# Recognition of a blue copper domain by a helical minibinder

The target was a blue (type 1) copper domain-containing protein from a Flavobacteriales bacterium.

Target sequence: MKKLLLILFILSSFNSKATIHQIGVWGGYYQFVPSSITIQLGDTIQWEPYFGLLPTMLHTITSDNIPTGAAAFDQVWQMPADTFFQYIPQVAGLYEYVCTPHIPNGMTGEFTVINGTTAINEHNSNKELIKVTNILGRETKGTKNKPLFYIYNDGTVEKRITLN

Starting binder sequence: DTYLDFLIDWFRNNDENFSPKLQEMAREIIKVLRKMKELKKAGKDEEYKEYRKKLIAMLKAFAEEKKRQ

Co-folded model of the target and the binder:
């Protein structure tokens, strides 16, 4: 019982350091889904077909305004083999990207890369809770004995485990 | 094929539906697209990338102006 709780706590700590964030490319509707996300430095962005929908026309995933020192990207998204692209940001900041041919259609996206900060006192903040996710980054209604990630509008993320 | 020809055709085929301001912007964008085709054919990769940055900025400005209509 006590040794099991210690093992769970250790595993929870390891899982909080690296996450793959999935972005669906919904080419037929000129969208990246979600179009805006916040991730931790060291996490991975993965673009994939929205609900498995393969492209019917040429798209791109092209960096636009990105932090100084960040690696630029320009990924073609046209053939089935193109429909997997990962990027691991090395610099914190706001990353804006586009589908170049479909900018006139509004096909744009962004992600913000933060260094996690340990908040000293959450009650002194004007921040609002946006969502609660599991360790896979998927929104959930909150479960006991599992690590949950409380994501706030100021970019802070809190990892919490509610025990029975 | 590249998206350069797609965009040139898109602007030309939709020109009659654009405002005079958007038509002017579209003409300038087409000039940049044609220059990019020339640079790509000539293998001038660094100049091509600089023009791509210019193109993206111009397409964003076009999209913003279109929202005002």
């Amino acid at each position: 019982m006590k040794k099991l709780l210690l093992i769970l706590f250790i595993l929870s700590s390891f899982n909080s350091k690296a996450t793959i964030h999935q972005i669906g490319v919904w080419g037929g509707y000129y969208q990246f889904v979600p179009s805006s996300i916040t991730i931790q430095l060291g996490d991975t962005i993965q673009w994939e077909p929205y609900f498995g929908l393969l492209p019917t026309m040429l798209h791109t995933i092209t960096s636009d305004n990105i932090p100084t020192g960040a690696a630029a990207f320009d990924q073609v998204w046209q053939m089935p083999a193109d429909t997997f692209f990962q990027y691991i940001p090395q610099v914190a900041g706001l990353y804006e990207y586009v589908c170049t041919p479909h900018i006139p259609n509004g096909m744009t996206g962004e992600f913000t890369v933060i260094n996690g900060t340990t908040a000293i006192n959450e009650h002194n903040s004007n921040k609002e809770l946006i969502k609660v996710t599991n360790i896979l980054g998927r929104e959930t209604k909150g479960t006991k004995n599992k690590p949950l990630f409380y994501i706030y509008n100021d970019g802070t993320v809190e990892k919490r485990i509610t025990l029975n | 094929d590249t998206y350069l020809d797609f965009l040139i055709d898109w602007f030309r085929n939709n020109d009659e539906n654009f405002s005079p301001k958007l038509q002017e912007m579209a003409r300038e964008i087409i000039k940049v697209l044609r220059k990019m085709k020339e640079l790509k054919k000539a293998g001038k990769d660094e100049e091509y990338k600089e023009y791509r940055k210019k193109l993206i900025a111009m397409l964003k400005a076009f999209a913003e102006e279109k929202k005002r209509q």

All structures were computer-generated, and every effect on binding was predicted from those models rather than measured.

## Helices 1 and 3 at the target's Thr100–Pro104 segment

Round 1 introduced p.Leu7Ile into the starting binder, the initial template, and the variant ranked worse. In helix 1, Leu7 had rested against the target's Pro101, whereas isoleucine reached Thr100 as well. Elsewhere, binder Tyr3 gained a hydrogen bond to target Asp74 but lost its contact with Pro101, and binder Phe6 and Phe62 newly met target Leu58 and Pro104, respectively. The β-branched side chain may have shifted the helix into a less favorable fit despite the added contacts. The template kept leucine.

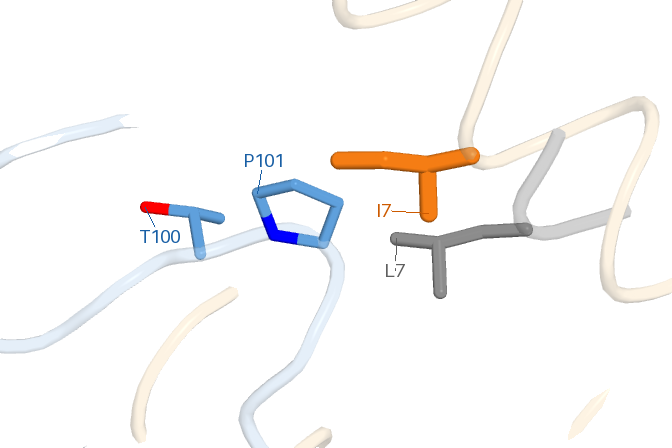
The p.Leu7Ile substitution beside target Thr100 and Pro101, with the old side chain in gray, the new one in orange and target residues in blue. Here and below, any dashes link polar atoms that lie close in one sampled model; the text goes by what most predictions agree on, which may be fewer bonds.

Round 2 combined p.Phe6Ile with p.Leu59Gln and was expected to reduce affinity greatly. In the template, Phe6 lay against the target's Pro101 and His102, while Leu59 of helix 3 covered target Thr100, Ile103 and Pro104. The variant could not be placed reliably on the target. Removing an aromatic ring and bringing a polar amide to a largely nonpolar patch were both plausible costs, but their effects could not be separated.

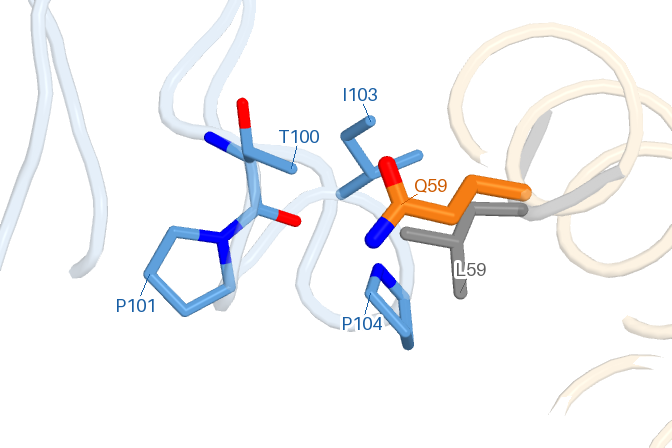
The p.Leu59Gln substitution, overlaid on the template's pose, with target Thr100, Pro101, Ile103 and Pro104.

In round 3, p.Tyr3Phe and p.Ile56Val together ranked far worse than the template. Binder Tyr3 had spanned target Leu58, Thr60, Thr100 and Pro101, and binder Ile56 had nestled among target Asp64, Val98 and Ile103. Although the substitutions removed only a hydroxyl and a methyl group, no dependable binding mode emerged. At least one of these positions therefore appeared sensitive to very small changes.

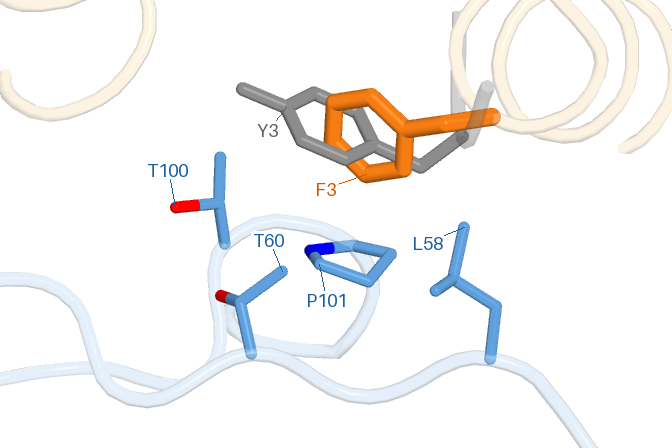
The p.Tyr3Phe substitution, superimposed on the template's pose, among target Leu58, Thr60, Thr100 and Pro101.

Round 4 paired p.Tyr3Phe with p.Leu59Ala, and a large reduction in affinity was expected. The binder's position became uncertain. Alanine suits a helix, but it was probably too short to replace leucine against target Thr100, Ile103 and Pro104. Because p.Tyr3Phe was shared with the preceding round, loss of the hydroxyl also remained a possible cause of both results.

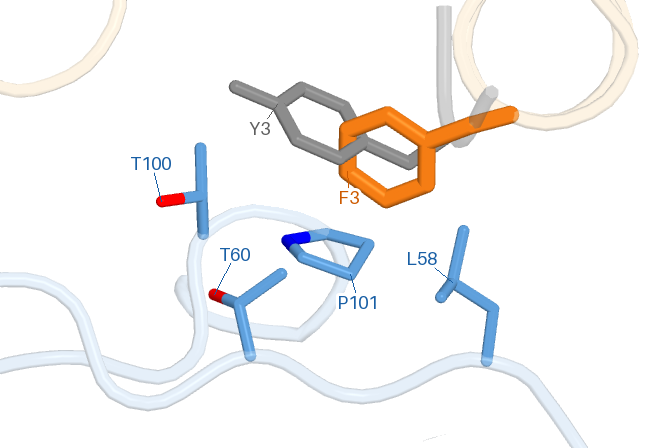
Target Leu58, Thr60, Thr100 and Pro101 around p.Tyr3Phe, with this variant laid onto the template's pose.

The substitutions of round 5, p.Ile56Gly and p.Leu59Glu, ranked far worse. The two original side chains, about a helical turn apart, had converged on the target's Ile103, and modelling found no convincing complex without them. Glycine would be expected to leave a gap and loosen the helix, while glutamate would bring a charge into a mostly nonpolar contact. Either might have been enough.

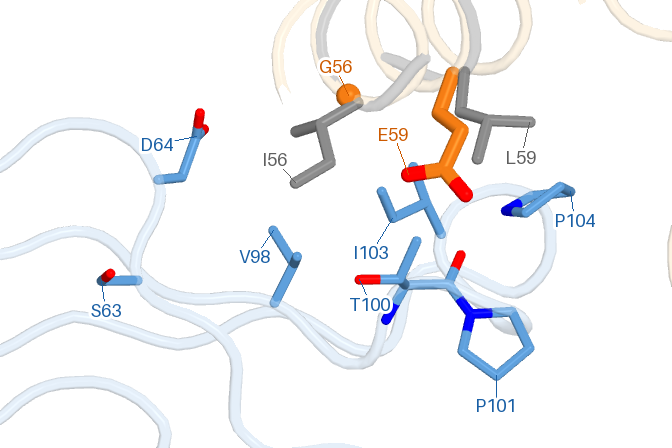
The p.Ile56Gly and p.Leu59Glu substitutions on the template's pose, near target Asp64, Val98, Thr100, Ile103 and Pro104.

## Binder Tyr3 and the surface around target Leu58

Round 6 tested p.Tyr3Glu alone, which was expected to reduce affinity sharply. Tyrosine had offered a broad ring to target Leu58, Thr60, Thr100 and Pro101, whereas the glutamate variant had no well-defined placement. Here the loss could be assigned to a single position. A likely explanation was that a carboxylate, costly to strip of water, made a poor replacement for a ring among these uncharged residues.

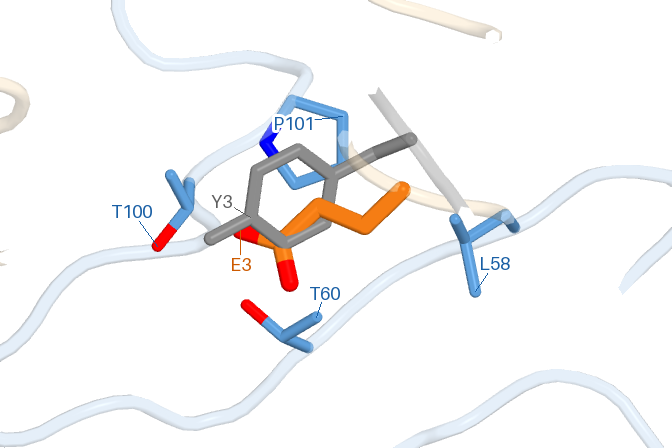
The p.Tyr3Glu substitution with target Leu58, Thr60, Thr100 and Pro101.

With p.Tyr3Ile and p.Phe11Met, the round 7 variant ranked worse. Ile3 retained the same target partners as tyrosine, and binder position 11 made no persistent target contact before or after. In helix 3, Leu59 lost touch with target Thr100, while Phe62 came against target Pro104. A nonpolar residue at position 3 thus seemed to preserve the binding mode where glutamate had not. The penalty could have reflected isoleucine's smaller surface or an effect of Met11 within the binder. The starting design remained the template.

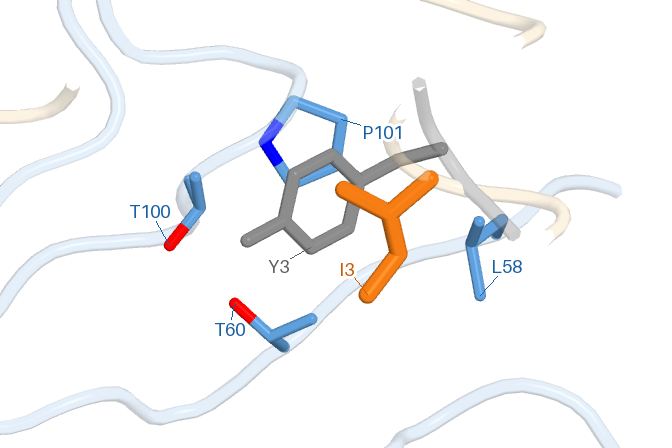
The p.Tyr3Ile substitution against target Leu58, Thr60, Thr100 and Pro101.

## The periphery and the nonpolar center

Round 8 brought in p.Leu4Ile and p.Arg68Ala, a pair expected to enhance affinity. Neither position, one in helix 1 and the other at the end of helix 3, engaged the target consistently in either design. The contacts did not explain the gain, and neither substitution could be credited alone. Both were carried forward in the new template.

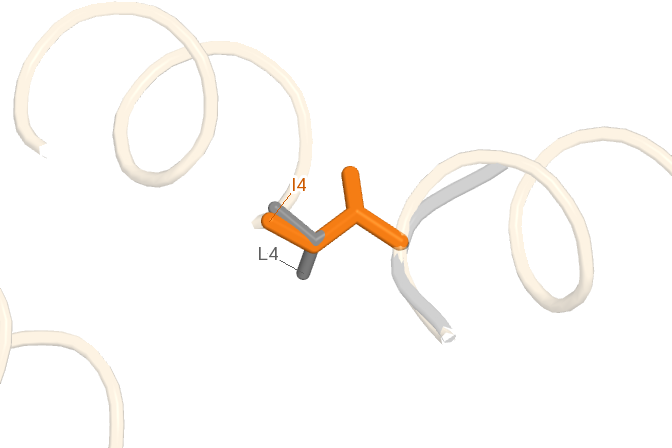
The p.Leu4Ile substitution, with no target residue near enough to be drawn.

In round 9, p.Leu7Pro and p.Leu59Ile ranked far worse than the updated template. Leu7 had contacted target Pro101, and Leu59 had contacted target Thr100, Ile103 and Pro104, but the variant gave no trustworthy arrangement of the two chains. Proline lacks the backbone amide hydrogen needed within a helix and may have distorted helix 1. Isoleucine preserved the size and hydrophobicity of position 59 but moved its branch point, with consequences that this pairing left unresolved.

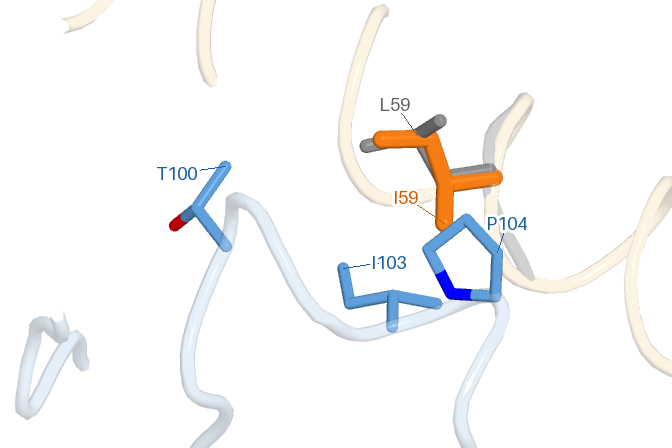
The p.Leu59Ile substitution, placed on the template's pose, beside target Thr100, Ile103 and Pro104.

Round 10 joined p.Thr2Asp to p.Tyr51Trp, and the result ranked better. Binder Thr2 had only grazed target Leu58, and Asp2 brushed both Leu58 and Gln78. Position 51 had no lasting target contact with either ring. Aspartate near the amino terminus of a helix can complement the helix dipole, and tryptophan might have improved the binder's internal packing, but such faint contacts established neither explanation. Both substitutions entered the template.

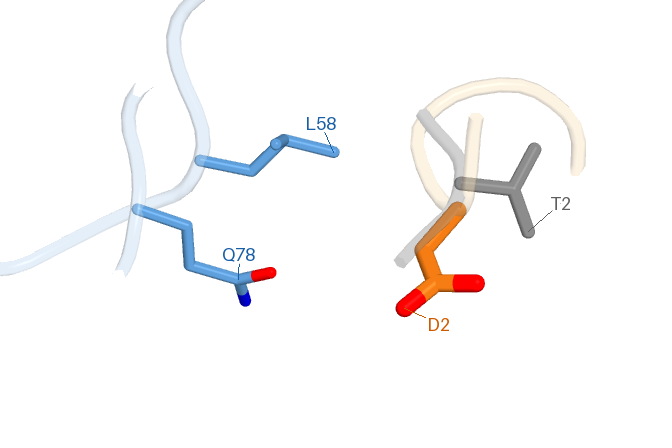
The p.Thr2Asp substitution near target Leu58 and Gln78.

## Helix 3 along the strands bearing target Asp64 and Asp74

The single substitution of round 11, p.Arg52Lys, was expected to leave affinity about unchanged. Binder Arg52 had both leaned on target Asp74 and formed a salt bridge with it. Lysine kept the salt bridge without the packing, and binder Lys60 gained a contact with target Ile103. Either positive side chain apparently served at this site, and the template retained arginine.

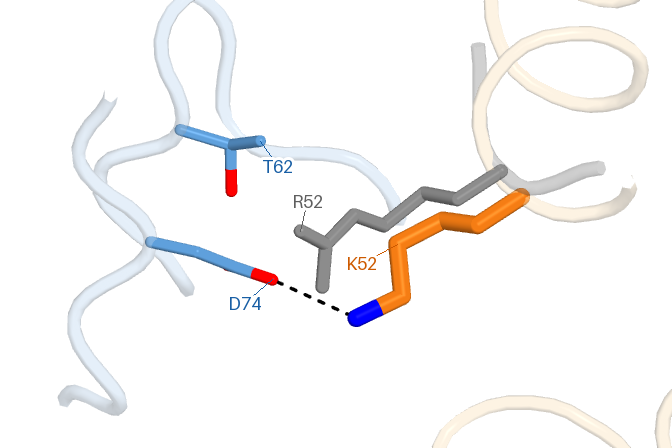
The p.Arg52Lys substitution with target Thr62 and Asp74.

Round 12 combined p.Asp1Arg with p.Ile56Tyr and ranked far worse. Binder Asp1 had sat close to the like charge of target Asp74, so arginine could in principle have relieved a repulsion. Any such benefit was hidden, because the variant could not be positioned with confidence. The tyrosine ring may have been too large for the space that Ile56 occupied among target Asp64, Val98 and Ile103.

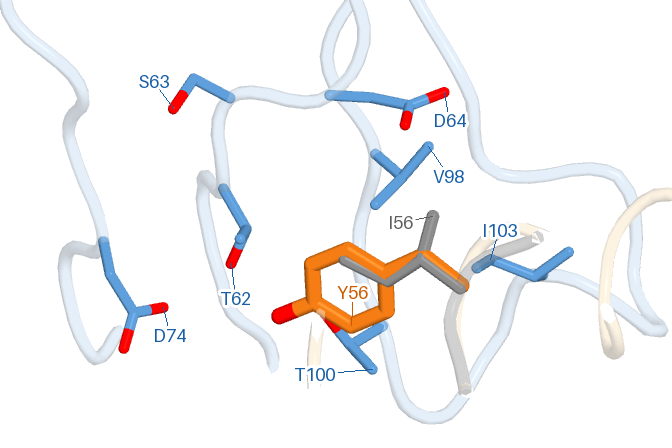
The p.Ile56Tyr substitution, overlaid on the template's pose, with nearby target residues including Asp64, Asp74, Val98 and Ile103.

For p.Arg52Met and p.Ile56Gln, in round 13, the expected reduction in affinity was large. No reliable complex was obtained. Methionine could not reproduce the salt bridge from Arg52 to target Asp74, and glutamine put a polar group where Ile56 had met target Val98 and Ile103. The pair probably weakened electrostatic and hydrophobic complementarity together, in unknown proportions.

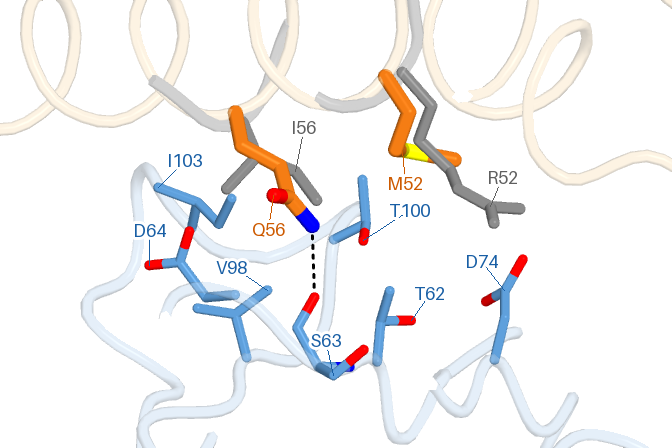
The p.Arg52Met and p.Ile56Gln substitutions near target Thr62, Asp64, Asp74, Val98 and Ile103.

## Target His102 and the neighboring nonpolar contacts

Round 14 introduced p.Phe6Tyr, which was expected to enhance affinity. The new ring lay against target Pro101 and His102 just as phenylalanine had, and Tyr6 also formed a hydrogen bond to His102. As the only change, this substitution accounted for the improvement. Its advantage most likely came from adding a polar interaction without giving up the existing packing, and Tyr6 became part of the template.

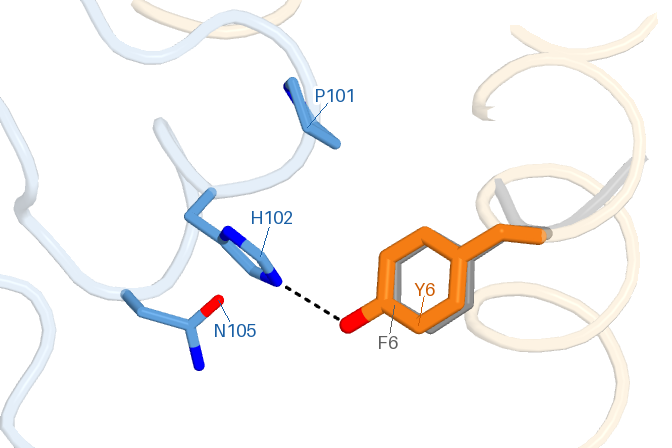
The p.Phe6Tyr substitution beside target Pro101, His102 and Asn105.

In round 15, a variant carrying p.Asp2Glu and p.Tyr6Pro ranked worse. Position 2 stayed marginal, with aspartate skimming target Leu58 in this template and glutamate skimming Leu58 and Gln78. Pro6, however, made no sustained target contact, so the packing against Pro101 and His102 disappeared along with the hydrogen bond. That loss, perhaps compounded by strain in the helix, was the likelier cause, although it was not tested separately.

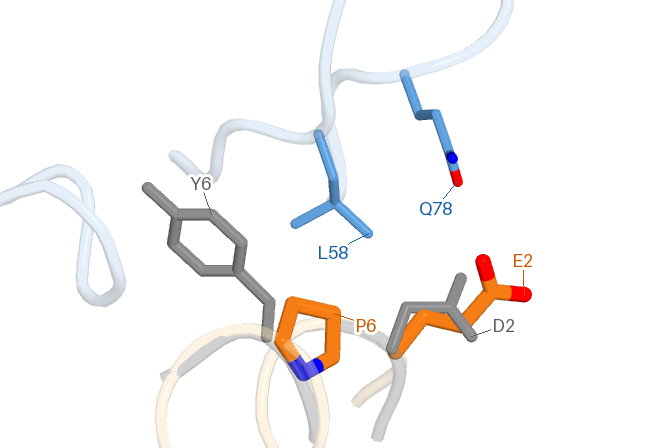
The p.Asp2Glu and p.Tyr6Pro substitutions, with the template laid onto the variant's pose and target Leu58 and Gln78 drawn.

Round 16 tested p.Ile56Trp, and affinity was expected to fall steeply. Whereas isoleucine had fitted against target Asp64, Val98 and Ile103, the tryptophan variant found no credible orientation on the target. This isolated change suggested that hydrophobic character was not sufficient at position 56. Together with the earlier paired changes to smaller, larger and polar residues, it was consistent with a site that selected for shape as well.

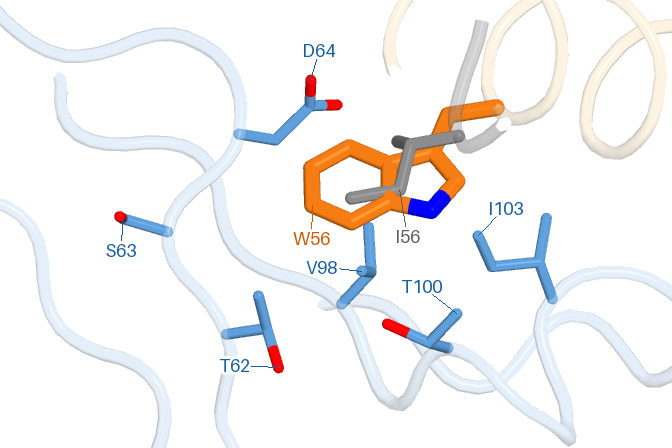
The p.Ile56Trp substitution among target Thr62, Ser63, Asp64, Val98, Thr100 and Ile103.

Round 17 paired p.Asp2Ala with p.Leu7His and ranked far worse than the template. Asp2 had made only glancing contact with target Leu58, while Leu7 had sat against target Pro101. How the variant would bind was left undetermined. A polar imidazole may have been a poor match for the proline ring, though a contribution from losing Asp2 could not be excluded. Neither substitution was kept.

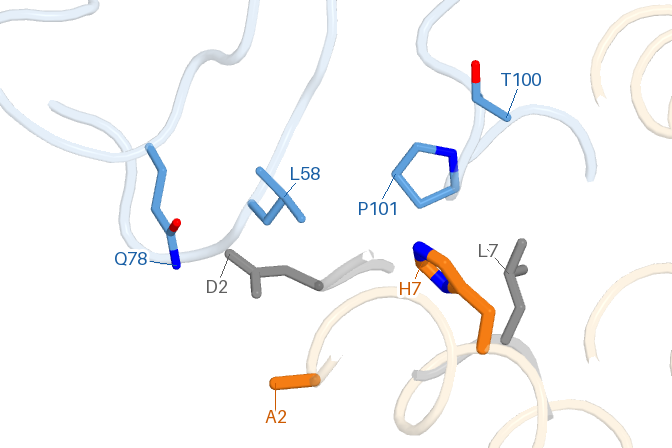
The p.Asp2Ala and p.Leu7His substitutions, superimposed on the template's pose, with target Leu58, Gln78, Thr100 and Pro101.

## The interface as a whole

The best design overall was the template established in round 14, which carried p.Thr2Asp, p.Leu4Ile, p.Phe6Tyr, p.Tyr51Trp and p.Arg68Ala. It ranked far better than the starting binder, and its interface was predicted with confidence.

Final binder sequence: DDYIDYLIDWFRNNDENFSPKLQEMAREIIKVLRKMKELKKAGKDEEYKEWRKKLIAMLKAFAEEKKAQ

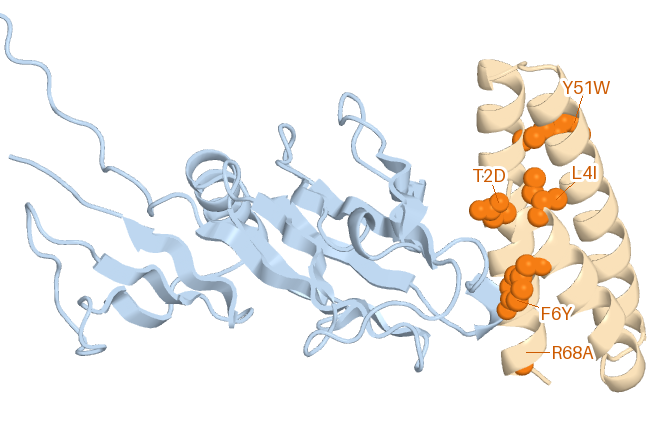
The whole final complex, with the target in pale blue, the binder in pale orange and the side chains that differ from the start as orange spheres.

The predictions favored a binder that enclosed the target's Thr100–Pro104 segment with closely fitted aromatic and aliphatic side chains. On helix 1, this meant Tyr3 across target Leu58, Thr60, Thr100 and Pro101, an unaltered Leu7 against Pro101, and a tyrosine at position 6 that both packed against and hydrogen-bonded to His102. Binder Trp10 covered target Pro104 but was never varied.

On helix 3, the favored residues were medium-sized and nonpolar: Ile56 against target Asp64, Val98 and Ile103, and Leu59 against Thr100, Ile103 and Pro104, although Leu59 was only ever changed alongside another residue. Positive charges flanked this patch, with arginine or lysine at binder position 52 pairing with target Asp74, and the unvaried Lys60 bridging to target Asp64 and Glu96 in the final design.

The predictions disfavored a negative charge at binder position 3, isoleucine at 7 and a bulky ring at 56. On the weaker evidence of paired substitutions, they also argued against proline in helix 1, histidine at 7, and smaller or polar residues at 56 and 59. They favored keeping the nonpolar center intact, with gains coming from changes outside it and from a hydroxyl added to a ring already in place.